Mutating a nanobody against 5-carboxymethyl-2-hydroxymuconate Delta-isomerase

The surface this nanobody covers is a helical patch on 5-carboxymethyl-2-hydroxymuconate Delta-isomerase from Streptomyces, where charged and polar side chains alternate with nonpolar ones. All structures and binding outcomes described here come from computation, and none from measurement.

Target sequence: MPHLVLEYSGNVRDSFDPTAVLAEVHTALTTAGGFRPQDFKSRAVRLDTYAVGDGSREQSFANLDVRTFAGKSPETKAALAEAALAVLTRAFAQTMSETSCDVSVQVTELDRASYARARSEHA

Starting nanobody sequence: QVQLVETGGGLVQAGGSLRLSCAASGNTFSIFQSGWFRQAPGKQRELVAAITNNGDIWYADSVKGRFTISRDNTKGSVYLQMNSLKPEDTAVYYCAALVRIGLGIYQAYWGRGTQVTVSS

Residues are numbered sequentially along each chain, without an antibody numbering scheme. The target's patch runs from Glu82 through Leu85, Ala86, Thr89, Arg90, Ala93 and Gln94 to Met96, Ser97 and Glu98. In the starting model, the nanobody's binding loops (CDR1, CDR2 and CDR3) cover the stretch from Glu82 to Arg90, and its framework covers Arg90 to Glu98. Every mutation below is in the nanobody. Each design is built on the best one so far, called the reference, and is compared with it. The starting nanobody is the first reference.

1. The Gln33Ser + Trp58Thr mutations are predicted to compromise affinity for the target severely. In the reference, Gln33 of CDR1 rests against the target's Ala86 and hydrogen-bonds to its Thr89, while Trp58 of CDR2 lies against its Arg90. The variant cannot be placed on the target with confidence. Serine has less reach than glutamine, and threonine lacks the broad ring that suits an arginine side chain. Either loss could be responsible, and neither mutation is kept.

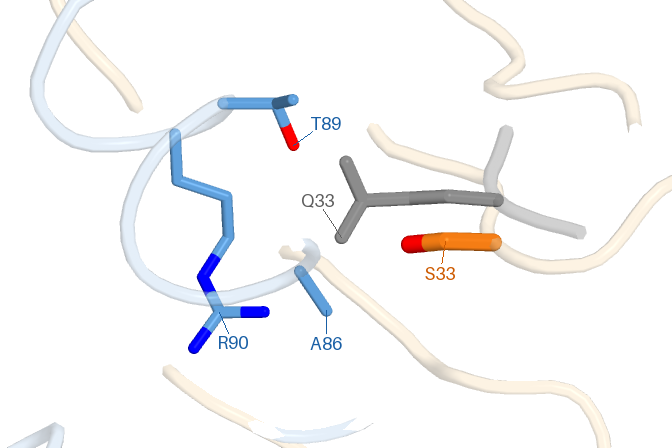
Close-up of Gln33Ser with the target's Ala86, Thr89 and Arg90, showing the old side chain in gray, the new one in orange and target residues in blue. Dashes in these pictures mark polar contacts in a single prediction; the text counts only contacts that most of the models share.

2. For Gln107Glu, the computed result is essentially unaltered binding. This CDR3 position makes no lasting contact with the target as either glutamine or glutamate, so the new negative charge has no direct partner. Elsewhere, the model loses the salt bridge from the nanobody's Arg100 to the target's Glu82, and the contact from the nanobody's Trp110 to the target's Met96. Those losses are not reflected in the outcome, a reminder that a contact in a model need not be essential. The reference stays as it is.

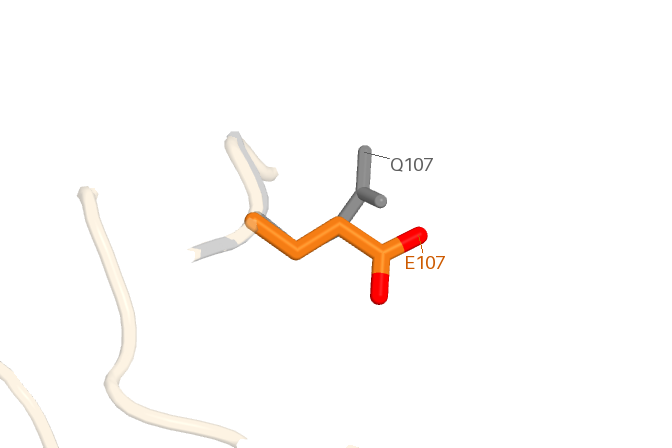
Close-up of Gln107Glu, with no target residue near enough to be drawn.

3. If Thr52Met is introduced, binding is expected to be impaired. Thr52 in CDR2 only grazes the target's Ala86, and with methionine there the model finds no reliable binding arrangement. A light contact can look like room to grow, but the longer side chain may crowd the interface or disturb its own loop. Thr52 is retained.

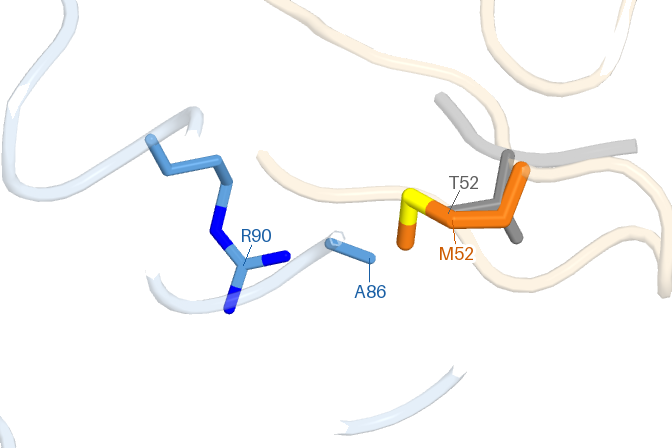
Close-up of Thr52Met with the target's Ala86 and Arg90.

4. In the Tyr106Phe variant, the nanobody's predicted hold on the target is stronger. Tyr106 in CDR3 lies against the target's Glu82 and Leu85 and hydrogen-bonds to Glu82. Phenylalanine, which lacks only the hydroxyl, gives up that bond and keeps the packing against both residues. The ring therefore seems to be the useful part. A hydroxyl must shed water to enter an interface, and its bond to a surface glutamate may not repay that cost. This design becomes the reference.

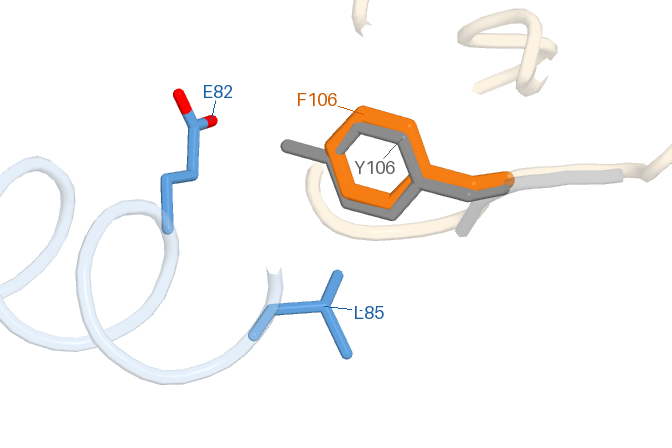
Close-up of Tyr106Phe with the target's Glu82 and Leu85.

5. Leu98Thr seems, in the prediction, to hurt binding. Leu98 in CDR3 sits against the target's Thr89, whereas threonine at this position keeps no consistent contact with the target. Although Thr89 is polar, its methyl group offers a small nonpolar surface. Leucine probably covers that surface, and the shorter, more polar replacement falls short. Leu98 stays.

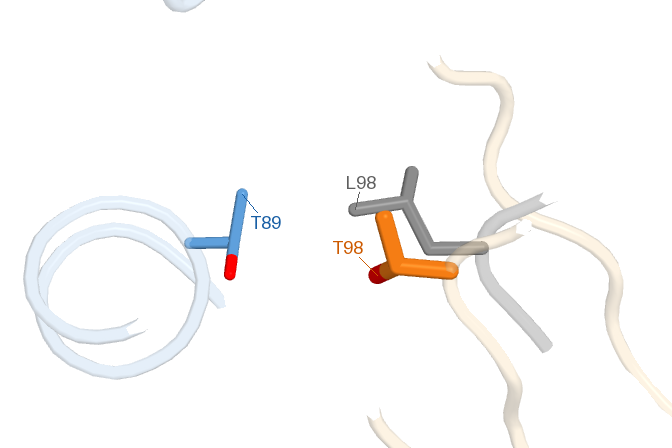
Close-up of Leu98Thr with the target's Thr89.

6. The Phe32Leu mutation is predicted to boost affinity for the target. Phe32 in CDR1 touches the target's Glu82 and Ala86, while leucine touches Glu82 and Leu85. The neighboring nanobody residue, Gln33, also engages more fully: it gains hydrogen bonds to the backbone of Ala86 and to Arg90, and now lies against Arg90 as well. A plausible reading is that the smaller side chain lets CDR1 settle against the helix, so that part of the benefit comes through the residue next door. This design, carrying Phe32Leu + Tyr106Phe, is the new reference.

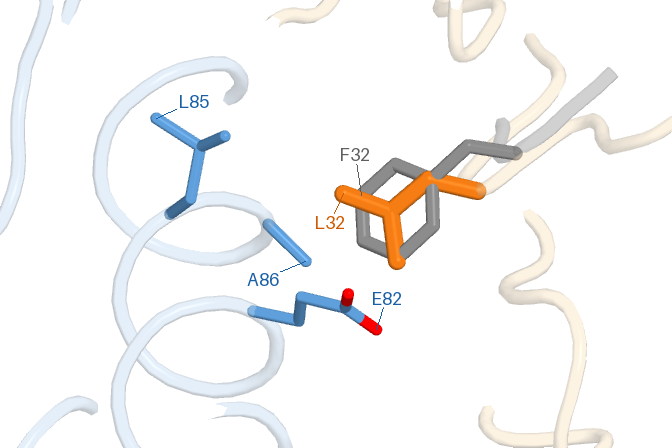
Close-up of Phe32Leu with the target's Glu82, Leu85 and Ala86.

7. For Gln33Arg + Thr52Ile, the computed result is much weaker binding. Of the network that Gln33 forms with the target's Ala86, Thr89 and Arg90, arginine preserves only the hydrogen bond to Thr89. Ile52 loses the light touch of threonine on Ala86. The nanobody's Leu32 also comes away from Glu82 and its Ala50 from Arg90, and a new backbone hydrogen bond from its Arg45 to the target's Gln94 does not compensate. Glutamine can both donate and accept hydrogen bonds, while the arginine side chain only donates and brings positive charge close to Arg90. That mismatch is a reasonable suspect, but Ile52 may share the blame. Both mutations are dropped.

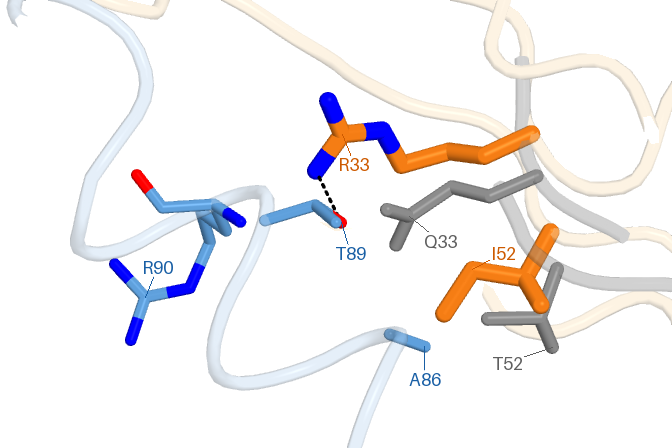
Close-up of Gln33Arg + Thr52Ile with the target's Ala86, Thr89 and Arg90.

8. With Phe29Ser introduced, the predicted verdict on binding is impairment. Neither side chain at this CDR1 position stays in contact with the target, and the only contact lost is between the nanobody's Leu32 and the target's Leu85. Phe29 may help support the loop, but the contacts offer no clear explanation. The reference is unchanged.

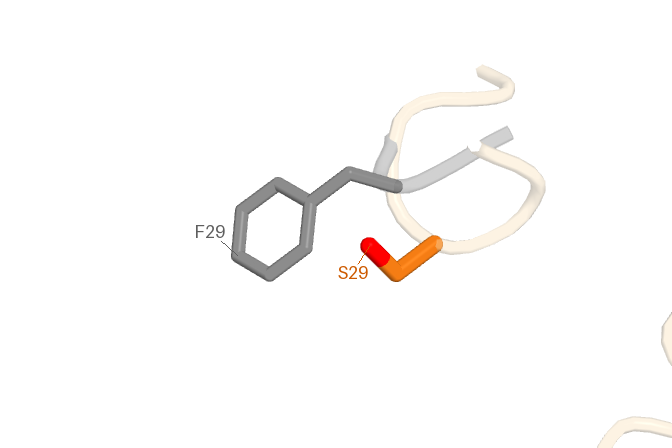
Close-up of Phe29Ser, with no target residue within drawing range.

9. In the Phe106Val variant, the modelled hold on the target is far weaker. Phe106 covers the target's Glu82 and Leu85, and with valine the complex can no longer be modelled with confidence. Taken with design 4, this suggests that nonpolar character alone is not enough. Tyrosine and phenylalanine both span these target residues with a ring, which a short, branched side chain probably cannot do. Phe106 stays.

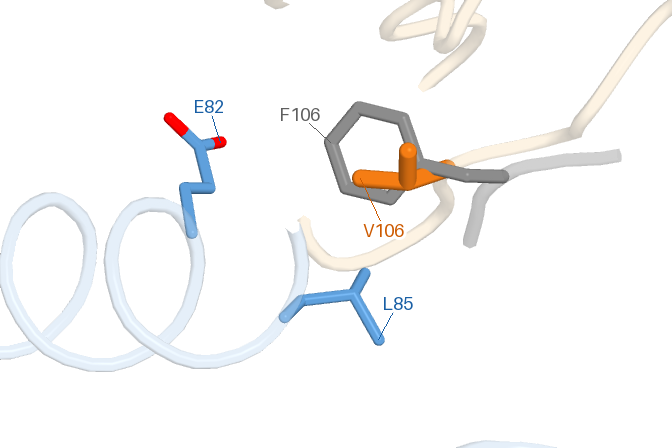
Close-up of Phe106Val with the target's Glu82 and Leu85.

10. Asn54Ile seems not to matter for predicted binding. This CDR2 position has no persistent target contact before or after the mutation, so the added nonpolar surface finds nothing to cover. The nanobody's Leu32 again loses touch with the target's Leu85, here at no evident cost, which makes that loss a poor explanation for design 8. The mutation is not carried forward.

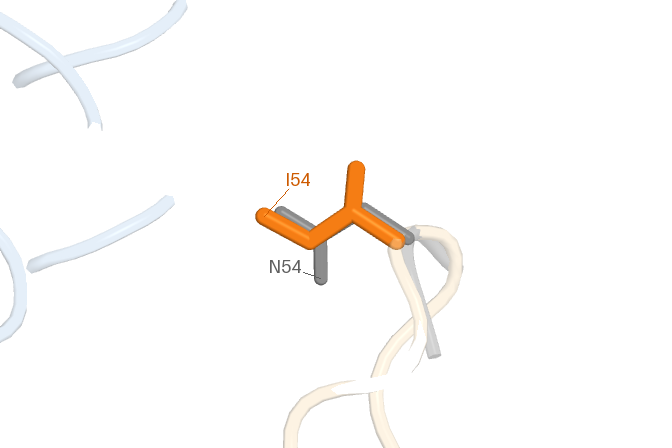
Close-up of Asn54Ile, with no target residue close enough to appear.

11. The Leu32His + Arg100Tyr mutations are expected to compromise affinity heavily. In the reference, Leu32 lies against the target's Glu82 and Leu85, and Arg100 in CDR3 forms a salt bridge with Glu82. The variant yields no dependable model of the complex. Histidine puts a polar ring where leucine was, and tyrosine removes the positive charge facing the glutamate. Both alter the surroundings of Glu82, so their effects cannot be separated, and neither is kept.

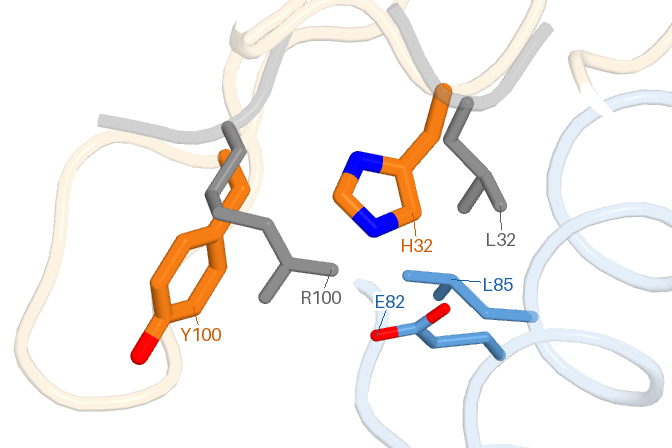
Close-up of Leu32His + Arg100Tyr, laid onto the earlier design's pose, with the target's Glu82 and Leu85.

12. For Arg100Lys + Ala108Glu, the calculation gives much weaker binding. Arg100 pairs with the target's Glu82, and Ala108, also in CDR3, just brushes the target's Met96. How the variant sits on the target is uncertain. Lysine keeps the positive charge but has less reach and lacks the flat, hydrogen-bonding head of arginine. Glutamate brings a charge up to a nonpolar methionine. Either could be costly, and the reference stands.

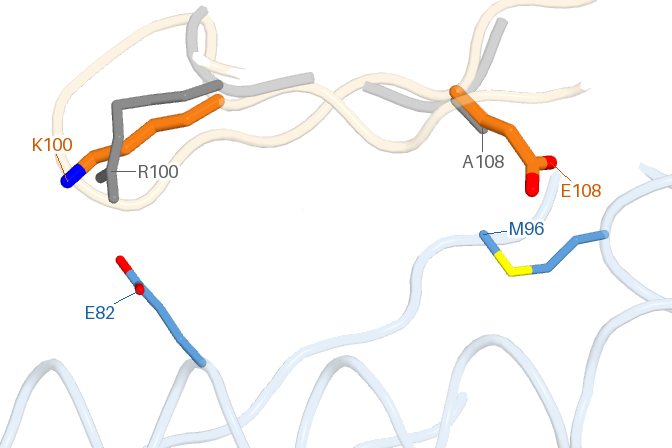
Close-up of Arg100Lys + Ala108Glu with the target's Glu82 and Met96.

13. If Ile57Pro + Ala108Ile is introduced, binding is predicted to improve. Where alanine only brushed the target's Met96, Ile108 nestles against it, a natural pairing of nonpolar side chains. Position 57 in CDR2 has no sustained target contact as either isoleucine or proline. Elsewhere, the framework residue Gln44 gains contact with the target's Glu98, and Leu32 loses contact with the target's Leu85. The packing at Met96 is the most visible explanation, but proline could contribute by stiffening the backbone, and neither mutation is tested alone. Both join Phe32Leu + Tyr106Phe in the new reference.

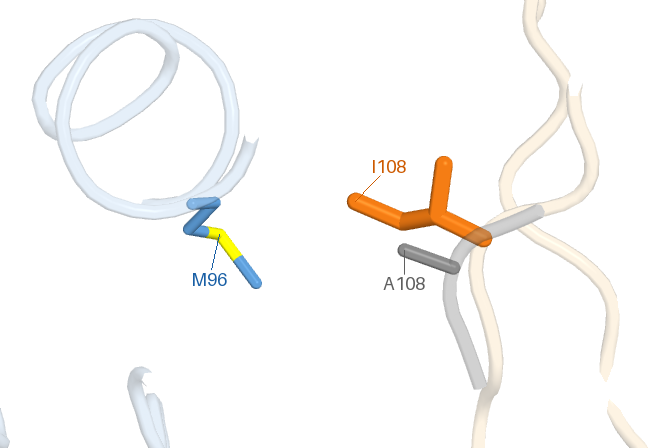
Close-up of Ala108Ile with the target's Met96.

14. In the Leu32Tyr variant, the predicted hold on the target is much weaker. Leu32 now touches only the target's Glu82, and tyrosine touches Ala86 as well. However, the nanobody's Leu98, which in this reference reaches the target's Leu85, loses that contact. The bulky ring may prop the nanobody away from the helix, gaining a local contact at the expense of the overall fit. Leu32 is retained.

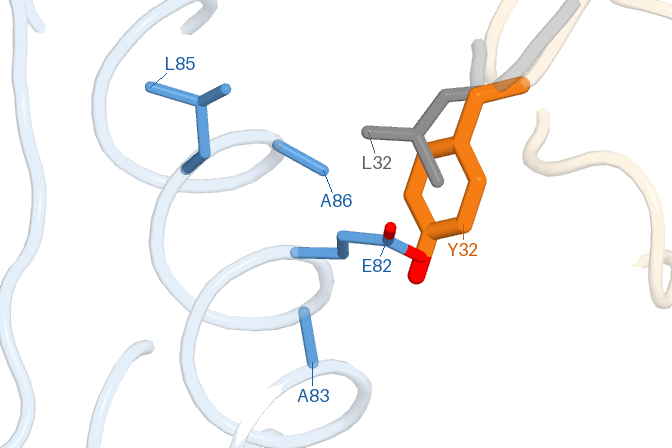
Close-up of Leu32Tyr with the target's Glu82, Ala83, Leu85 and Ala86.

15. Leu32Phe, which restores the starting residue, seems in the prediction to hurt binding badly. Like tyrosine, phenylalanine touches the target's Glu82 and Ala86, and Leu98 again parts from the target's Leu85. The nanobody's Gln33 also loses its hydrogen bond to the Ala86 backbone and its packing against Arg90, undoing much of what design 6 gained. Since the ring is unfavorable with or without a hydroxyl, its size and shape are the likely problem. Leu32 stays.

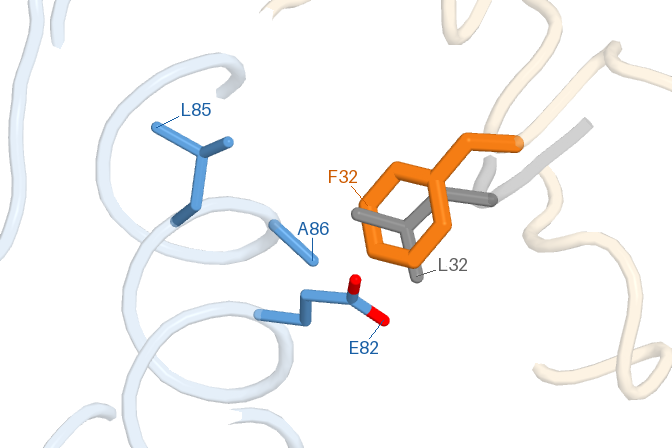
Close-up of Leu32Phe with the target's Glu82, Leu85 and Ala86.

16. The Phe29Ser + Ser30Gly mutations are predicted to leave affinity about where it is. Neither CDR1 position holds a contact with the target, before or after. Phe29Ser alone was unfavorable in design 8, so glycine may let the loop accommodate it, but the reference has also changed since then. The contacts do not resolve the difference, and the pair is not adopted.

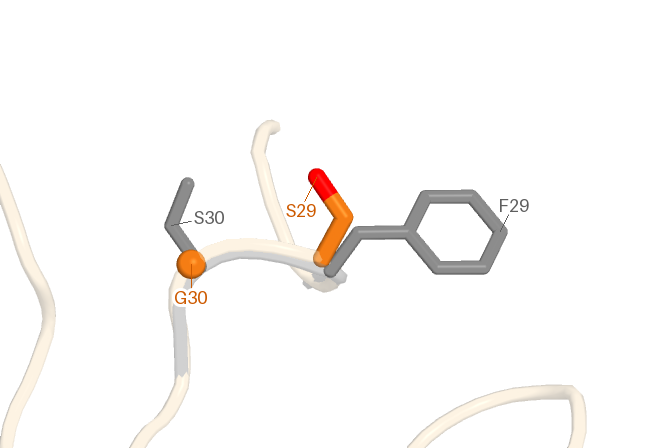
Close-up of Phe29Ser + Ser30Gly, with no target residue near enough to be shown.

17. For Leu98Asn, the computed result is far weaker binding. Leu98 fits against the target's Leu85 and Thr89, which asparagine only skims. The nanobody's Leu32 gains contact with Leu85 and its Phe37 with the target's Ser97, while its Gln44 loses contact with the target's Glu98. Asparagine resembles leucine in shape but ends in a polar amide. Together with threonine in design 5, it suggests that this position needs a nonpolar side chain with the reach of leucine. The reference is kept.

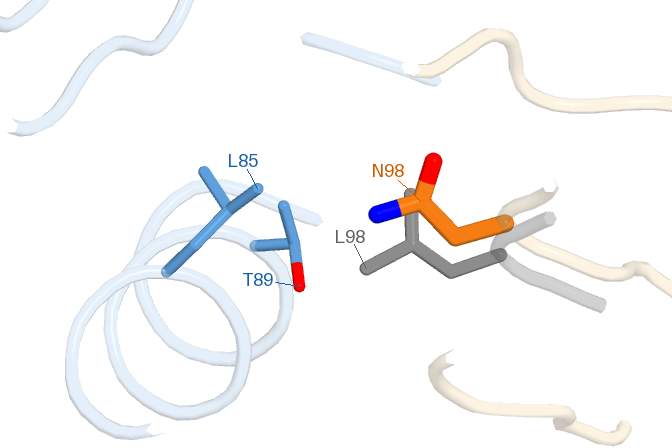
Close-up of Leu98Asn with the target's Leu85 and Thr89.

The best design overall is design 13, which differs from the start by Phe32Leu + Ile57Pro + Tyr106Phe + Ala108Ile. It is predicted to bind far better than the starting nanobody, and its interface is modelled with confidence.

Final nanobody sequence: QVQLVETGGGLVQAGGSLRLSCAASGNTFSILQSGWFRQAPGKQRELVAAITNNGDPWYADSVKGRFTISRDNTKGSVYLQMNSLKPEDTAVYYCAALVRIGLGIFQIYWGRGTQVTVSS

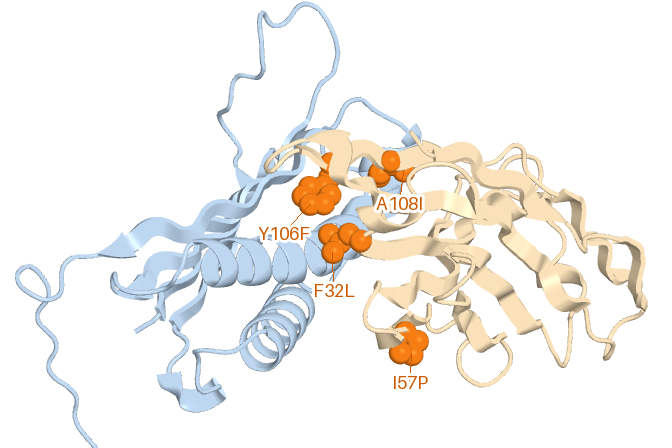
The whole final complex, with the target in pale blue, the nanobody in pale orange and the side chains that differ from the start as orange spheres.

On this target, the predictions favor nonpolar side chains of closely matched size around Glu82, Leu85 and Thr89. The clearest preferences in the nanobody are leucine at 32, phenylalanine at 106 and leucine at 98. They also favor isoleucine at 108 against the target's Met96, though only in company with Pro57.

In the middle of the patch, the favored design keeps Gln33 to hydrogen-bond with the target's Ala86 backbone, Thr89 and Arg90, and keeps Trp58 against Arg90. Its Arg100 supplies a positive charge opposite Glu82. These residues are replaced only in paired mutations, so their individual importance is less certain. The nanobody's Phe37, Gln44, Leu47, Ala50 and Trp110 complete the interface from the target's Arg90 to Glu98, and alternatives to them are untested.

The predictions argue against aromatic rings at 32, shorter polar residues at 98, valine at 106 and methionine at 52. Phe29Ser alone is also disfavored, while the mutations at 54 and 107, which make no steady contact with the target, bring no predicted gain. Overall, the models favor side chains that fit the helix and let their neighbors settle onto it, even at the price of a hydrogen bond.